# A minibinder against Ras-like protein family member 10B

A strand-borne phenylalanine sat at the centre of the site on Ras-like protein family member 10B from Thoracicalcarea. All structures and binding effects described here were computed, and none was measured.

Target sequence: MEVIRVVVIGAPQVGKSTLVKQFVQSAAPGRPACSLSDGCPRHTYFPAVLLNSRLFAFRLHDVSGVRRFPAGADQEWSQCRALGLRSAAAYLLVFDLTCADSFRYIRAIREQMLESRDMQRVPVIVVGNKRDRVAARDTRDCRDFSATVRKQWKWPYVECSAKFNYRVLQVFRELTMALDALRQEELAPATETSAAAARSAADGGLCGHCAIQ

Starting 75-residue minibinder: MSSAERLRQRIRRTLEEIGRALAADPEGPPSDEELDQLIASLAYNFGVRDERVIRAMKELMRELIAKYQRELAAQ

Predicted structure:
């Protein structure tokens, strides 16, 4: 059992807070998902959830107004909203599928993260939100985004509709799979089969299973 | 051992593991509201609905975090 600190980053109005609130509410049905203040311009949530037959506790930081990923501790301390960004165990990068500028924003954040921190053992899930607003004829950009993230960045990618709670849980399932793969590598560093098996299971047609919330 | 005793042991073990992680968290221990949210979702996952038991889980977590923080400070 671990407490996983997750930082959620995205341009304004991509539906980042709605995504997080949907997940938190599903972890304790019947209780409203209220953001928690820590004196900084960020919203914190602390759900525990059973995923992949394991219990996870997430400390989620929904951070607004991040213009640049902090290059070092000095930049982090000079901006209250930047506190703790460099030390997260995982990240969600959220963009709006109907807004290419929001994708350029997370591309810039990714470039800055890679320059500023060793990301080798830090999972990042890229989330394309507002899938409900993509017309059936306008899927070309979605395919381009998916190809960029999956083939060039080689990061997990999930499209969702936070407003309708569609595939929101899948975002966190992808996160837990990435975390579990890293744990298996740490427990058995002499063998790569554990990481390959986890990656193969993630690839093995799970798209059909991921359609359900 | 009864099934109720097994459940209590599972709950306590889970709170101990989380409490250790929270005591060592560089961002510090959870606020009261953060703890309420965490305990509510843990209770849901264990099928605990009795509000008295939920409050007891919260108080035990506070005690565990404080205990583990003292142990870390003594090292």
């Amino acid at each position: 059992m671990e407490v996983i600190r997750v930082v959620v980053i995205g341009a304004p109005q991509v539906g980042k807070s709605t995504l997080v609130k949907q997940f938190v509410q599903s972890a304790a049905p019947g209780r409203p998902a209220c953001s928690l203040s820590d004196g900084c311009p960020r919203h914190t949530y602390f759900p525990a959830v059973l995923l992949n037959s394991r219990l996870f506790a997430f400390r989620l930081h929904d951070v607004s107004g991040v213009r640049r990923f902090p290059a070092g501790a000095d930049q982090e301390w000079s901006q209250c909203r930047a506190l703790g960004l460099r030390s997260a165990a995982a990240y969600l990068l959220v963009f709006d599928l109907t807004c290419a500028d929001s994708f350029r924003y997370i591309r810039a954040i990714r470039e800055q993260m890679l320059e500023s921190r060793d990301m080798q053992r830090v999972p990042v899930i890229v989330v394309g939100n507002k899938r409900d607003r993509v017309a059936a004829r306008d899927t070309r950009d979605c395919r381009d985004f998916s190809a960029t993230v999956r083939k060039q960045w080689k990061w997990p990618y999930v499209e969702c509709s936070a407003k309708f709670n569609y595939r929101v849980l899948q975002v966190f399932r992808e996160l837990t799979m990435a975390l579990d793969a890293l744990r298996q590598e740490e427990l058995a560093p002499a063998t790569e089969t554990s990481a390959a098996a986890a990656r193969s299971a993630a690839d093995g047609g799970l798209c059909g299973h991921c359609a359900i919330q | 051992m009864s099934s109720a005793e097994r459940l209590r042991q599972r709950i306590r073990r889970t709170l101990e593991e989380i409490g250790r992680a929270l005591a060592a968290d560089p961002e510090g221990p959870p606020s009261d509201e953060e703890l309420d949210q965490l305990i509510a979702s843990l209770a849901y996952n264990f099928g605990v609905r009795d509000e008295r038991v939920i409050r007891a889980m919260k108080e035990l977590m506070r005690e565990l975090i404080a205990k583990y923080q003292r142990e870390l400070a003594a090292q």

This phenylalanine, target Phe46, lay between a basic patch (Arg5, Arg59) and a nonpolar one (Ala48, Val49, Leu50, Leu55). The binder covered the site mainly with its first two helices and their connecting loop. Each mutant was made from the best binder so far, the incumbent, and compared with it.

## Helix 2 along the strands and helix 1 at the target's N-terminus

According to the prediction, Glu34→Asn/Ser41→Ala made the binder worse at holding the target. On helix 2, Asn34 still touched target Phe46 but lacked glutamate's salt bridge to target Arg59. Ala41, having no hydroxyl, lost the hydrogen bond to the target's Ala48 backbone. Either loss could have contributed.

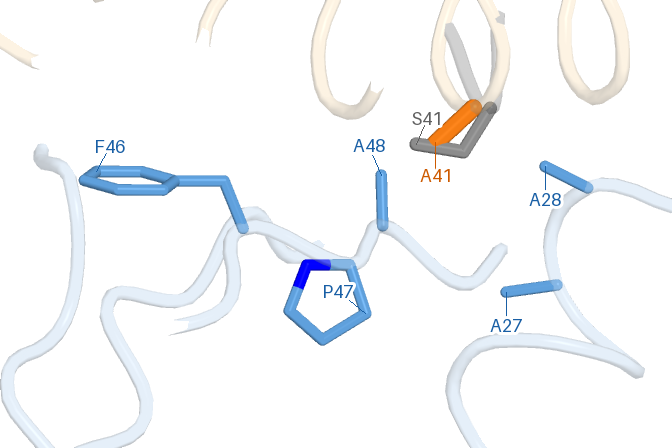
Ser41→Ala near target Pro47 and Ala48, with the old binder laid onto the new pose (old side chain gray, new orange, target blue). Throughout, dashed lines are the polar contacts of just the one model drawn; the text goes by what most predictions agree on, which may be fewer bonds.

For Ile18→Val/Asn45→Tyr, expected binding was on par with the incumbent's. The shorter Val18 on helix 1 still reached target Met1. On helix 2, Tyr45 gave up hydrogen bonds to the target's Ala48 and Leu50 backbone and rested against its Leu50 and Leu55, possibly an even trade.

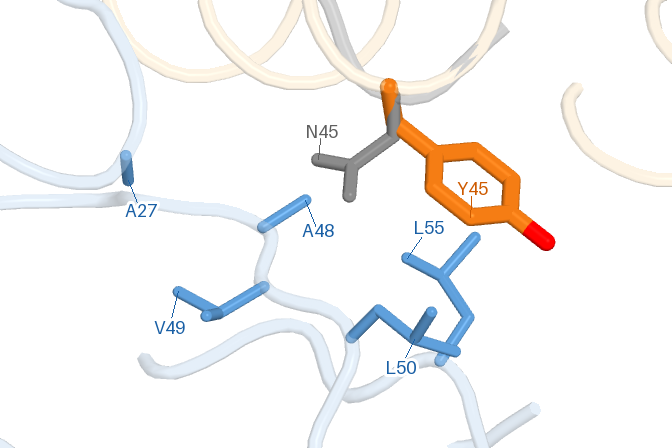
Asn45→Tyr beside target Ala48, Leu50 and Leu55.

Leu38→Val/Ala40→Ile in helix 2 was predicted to disfavor binding strongly. Leu38 had lain against target Phe46, their backbones hydrogen-bonded, while Ala40 touched target Arg31. No reliable complex emerged. Both replacements are β-branched, a shape that helices accommodate less readily.

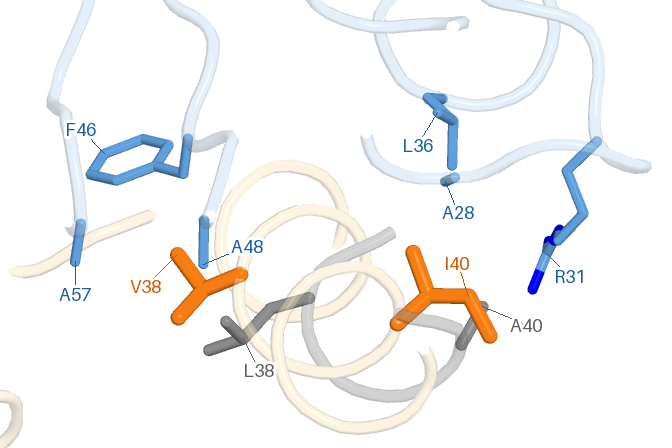
Leu38→Val/Ala40→Ile with target Arg31 and Phe46.

In the model, Ile18→Val/Pro29→Thr left the binder no better or worse at holding the target. Val18 again met target Met1. In the loop, Pro29 had only grazed target Arg59, and Thr29 found no lasting partner. Binder Gly28 lost its backbone hydrogen bond to that arginine without evident cost.

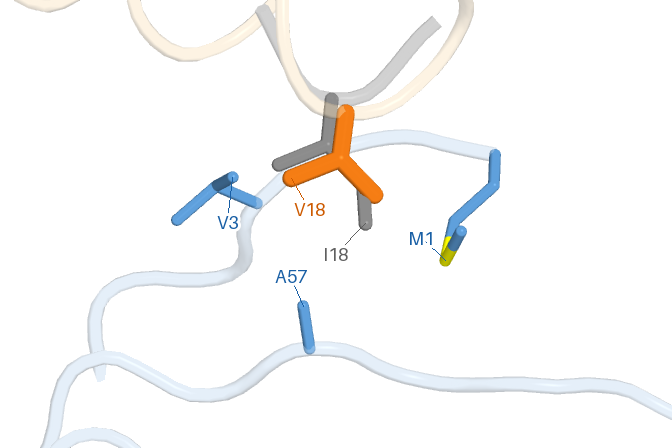
Ile18→Val beside target Met1 and Val3.

## The surroundings of target Phe46

For Asp25→Pro/Leu38→Glu, expected binding was far weaker than the incumbent's, and the binder could not be placed with confidence. Proline removed the loop carboxylate that had paired with target Arg5 and Arg59. Glutamate put a charge where leucine had covered target Phe46, probably an unfavorable setting for it.

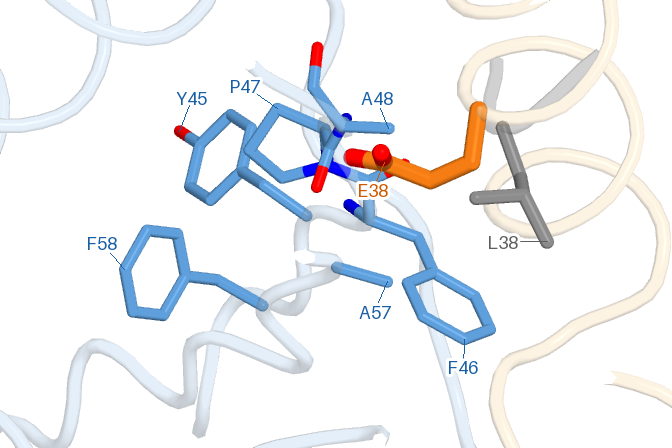
Leu38→Glu near target Phe46 and Ala48, with the mutant laid onto the earlier design's pose.

Leu38→Ala/Leu42→Phe in helix 2 strongly disfavored modelled binding, leaving the pose uncertain. Alanine offered little to cover target Phe46, and phenylalanine may have been too bulky where Leu42 had fitted against target Ala48 and Leu55.

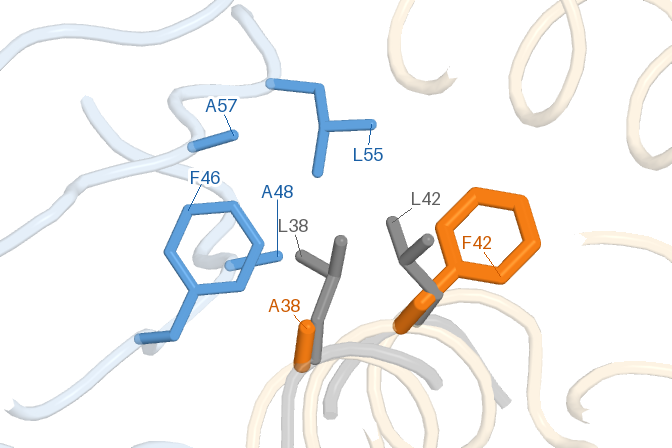
Leu38→Ala/Leu42→Phe with target Phe46, Ala48 and Leu55.

According to the prediction, Gln9→Arg/Leu22→Ile made the binder far better at holding the target, and this helix 1 mutant replaced the starting design as incumbent. Position 9 had no steady target contact before or after. Ile22 kept target Phe46 but left Val3, while binder Glu34 gained a hydrogen bond to target Thr44. These modest shifts did not explain so large a gain.

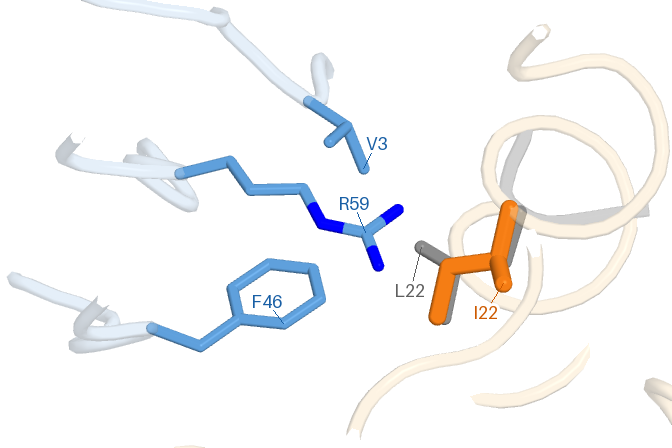
Leu22→Ile beside target Val3, Phe46 and Arg59.

For Gln37→Ser/Asn45→Tyr, expected binding roughly matched the incumbent's. On helix 2, Ser37 lost glutamine's contact with target Tyr45 but preserved the hydrogen bond to the target's Phe46 backbone, suggesting that a small polar group sufficed. Binder Tyr45 again exchanged hydrogen bonding for contact with target Leu50.

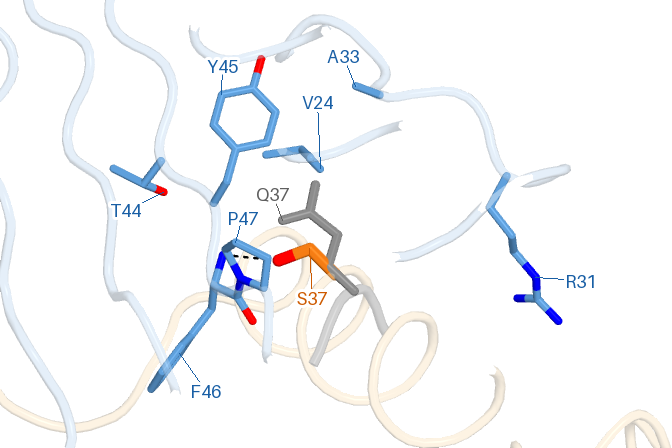
Gln37→Ser beside target Tyr45 and Phe46.

## The loop, helix 2 and the target's arginines

Glu27→Leu/Ala40→Leu had a neutral influence on predicted binding. In the loop, Glu27 had formed a salt bridge with target Arg59 and a hydrogen bond with target His61. Leu27 instead leaned on target Arg5 and Leu83, and this packing may have compensated. Leu40 only brushed target Ala28 and Arg31.

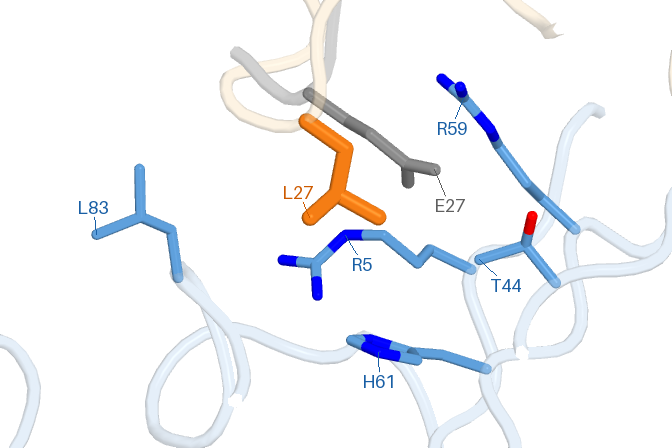
Glu27→Leu among target Arg5, Arg59, His61 and Leu83.

In the model, Pro26→Ile/Glu27→Ser made the binder much worse at holding the target, with no dependable pose. Pro26 had scarcely met target Arg5, but its ring may have shaped the loop. Serine was probably too short either to reach target Arg59 and His61 or to pack as leucine had.

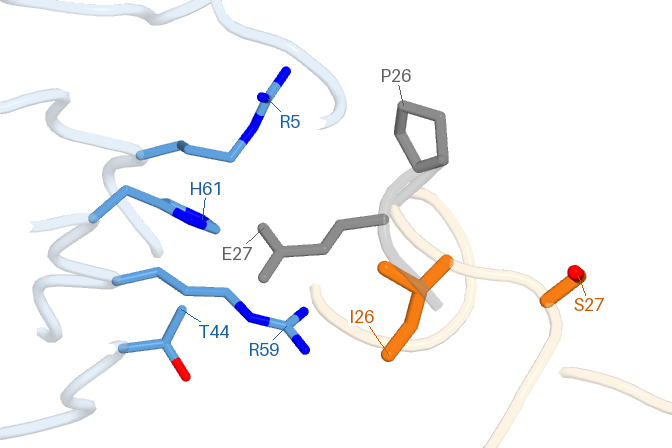
Pro26→Ile/Glu27→Ser near target Arg5, Arg59 and His61, with the mutant laid onto the earlier design's pose.

For Glu27→Asn/Asp36→Tyr, expected binding was weaker than the incumbent's. Asn27 touched only target Arg5, and Tyr36 on helix 2 met target Ala33, whereas aspartate had skimmed target Arg31. Target Arg59 lost its salt bridges to both binder positions 27 and 34, a plausible cause of the decline.

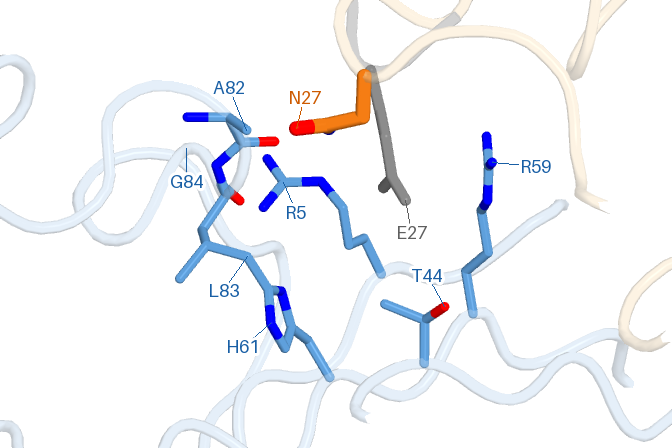
Glu27→Asn among target Arg5, Arg59 and His61.

Glu34→Val/Leu38→Tyr in helix 2 heavily disfavored computed binding and gave no trustworthy complex. Valine could not reproduce glutamate's polar bonds to target Thr44 and Arg59, and tyrosine may have crowded target Phe46 where leucine had fitted.

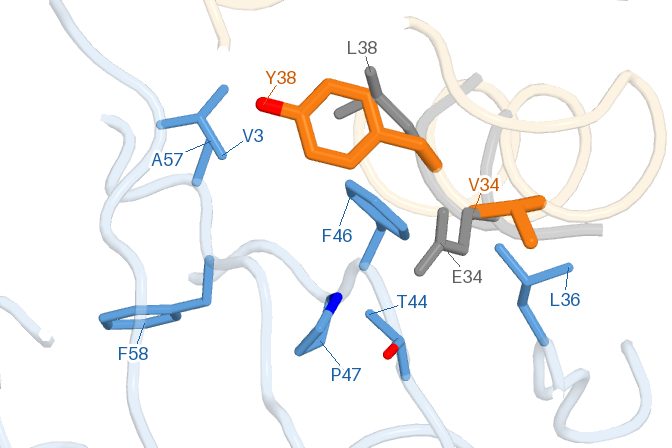
Glu34→Val/Leu38→Tyr with target Thr44 and Phe46.

According to the prediction, Asp36→Asn/Ala40→Gln left the binder's hold about the same. Asn36 lost aspartate's marginal contact with target Arg31, while Gln40 kept alanine's contact with that arginine and added a hydrogen bond. Such a peripheral bond may have gained little in competition with water.

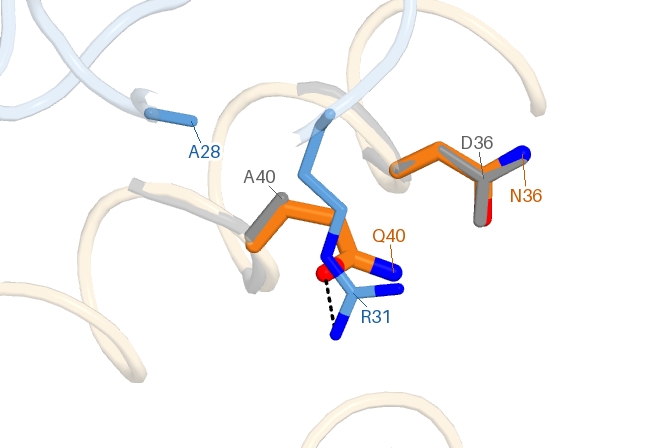
Asp36→Asn/Ala40→Gln beside target Ala28 and Arg31.

## The strand surface from target Ala48 to Arg59

For Glu17→Gln/Ser41→Asn, expected binding was much weaker than the incumbent's. Gln17 on helix 1 largely withdrew from target Met1. Asn41 kept the hydrogen bond to the target's Ala48 backbone but lost target Ala27, and binder Glu27 lost its salt bridge to target Arg59. The larger amide may have disturbed a close fit.

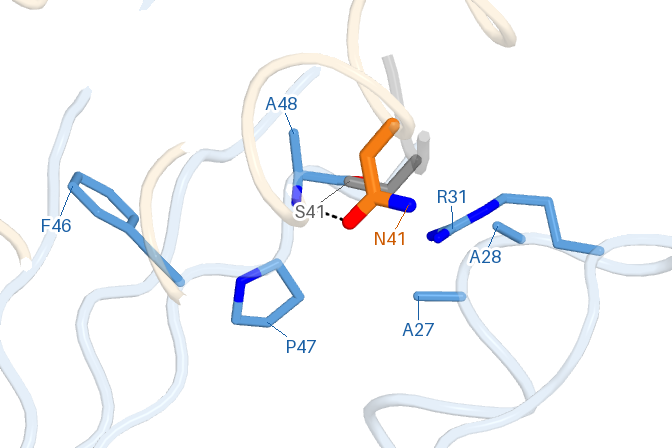
Ser41→Asn beside target Ala27 and Ala48.

Ile18→Leu/Asn45→Ile favored predicted binding, and this mutant became the incumbent. Leu18 maintained the contact with target Met1. Ile45 surrendered a hydrogen bond but spread across target Ala48, Val49, Leu50 and Leu55, apparently a good match for an aliphatic side chain. Binder Asp36 also gained a salt bridge to target Arg31. Neither mutation was tested alone.

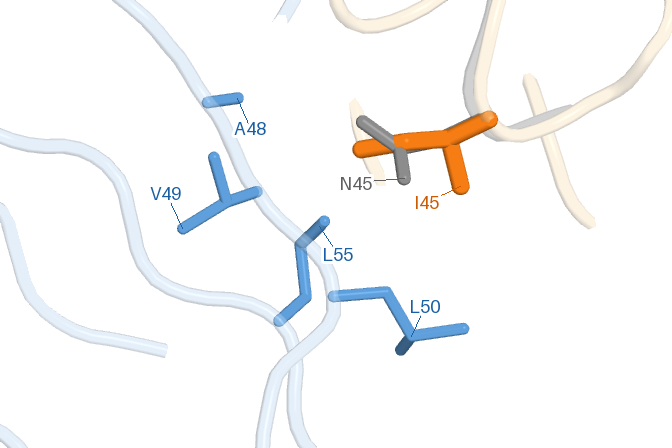
Asn45→Ile with target Ala48, Val49, Leu50 and Leu55.

In the model, Glu27→Thr/Ser41→Trp made the binder far worse at holding the target. Thr27 hydrogen-bonded to target Arg59 but lacked glutamate's salt bridges and its bond to target His61. Trp41 reached target Val24 and Pro47 yet lost the bond to the target's Ala48 backbone. Binder Leu42 also left that alanine, perhaps displaced by the bulky indole.

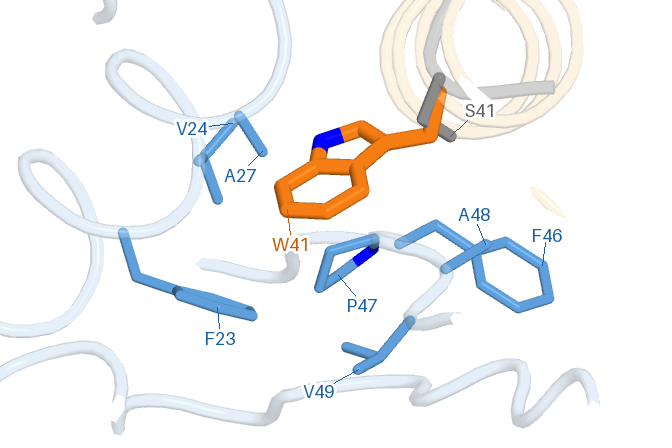
Ser41→Trp among target Val24, Ala27, Pro47 and Ala48.

For Asp25→Trp/Leu38→Thr, expected binding fell far below the incumbent's. Trp25 replaced a salt bridge to target Arg59 with packing against target Val3, Phe46 and Arg59. Thr38 hydrogen-bonded to the target's Phe46 backbone but lacked leucine's nonpolar contact, which polar bonding apparently did not replace.

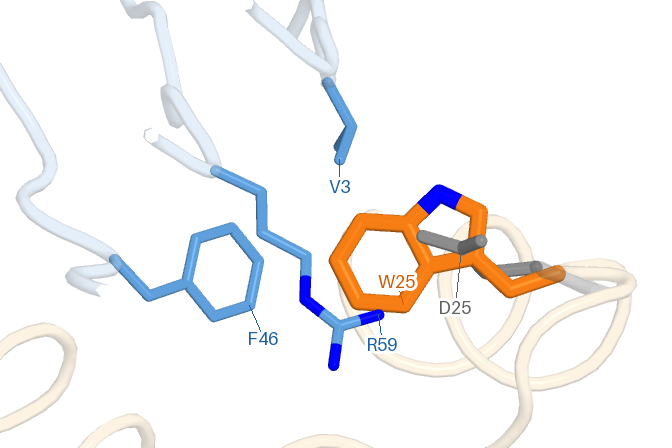
Duplicate-free view of Asp25→Trp with target Val3, Phe46 and Arg59.

## The whole interface

The best design carried Gln9→Arg/Ile18→Leu/Leu22→Ile/Asn45→Ile. It had a confidently modelled interface and was predicted to bind far better than the start.

Final sequence: MSSAERLRRRIRRTLEELGRAIAADPEGPPSDEELDQLIASLAYIFGVRDERVIRAMKELMRELIAKYQRELAAQ

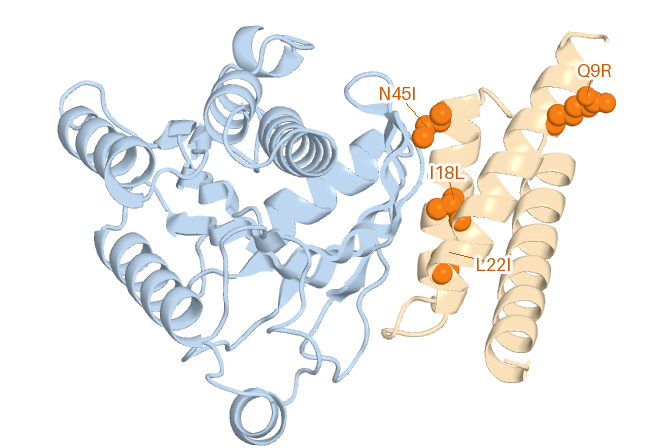
The final complex, with the target pale blue, the binder pale orange and side chains that differ from the start as orange spheres.

The predictions favored a binder that surrounded target Phe46 with Ile22, Pro30, Glu34 and Leu38. Leucine appeared best suited to position 38: every smaller, charged or aromatic replacement fared far worse, although each came with a second mutation. The favored design also set aliphatic Leu42 and Ile45 on the target's nonpolar patch, and Leu18 on target Met1.

Among polar binder residues, the predictions favored a small hydrogen-bond donor, Ser41, at the target's Ala48 backbone, and acidic Asp25 and Glu34 facing target Arg59. Binder Glu27 served the same basic patch, although a mutant with leucine there held level. Binder position 37 accepted serine, and position 40 leucine or glutamine. With the caution that all mutations came in pairs, the predictions argued against replacing Leu38 or Ser41, removing the charges at 25 and 34, or putting short, neutral polar side chains at 27.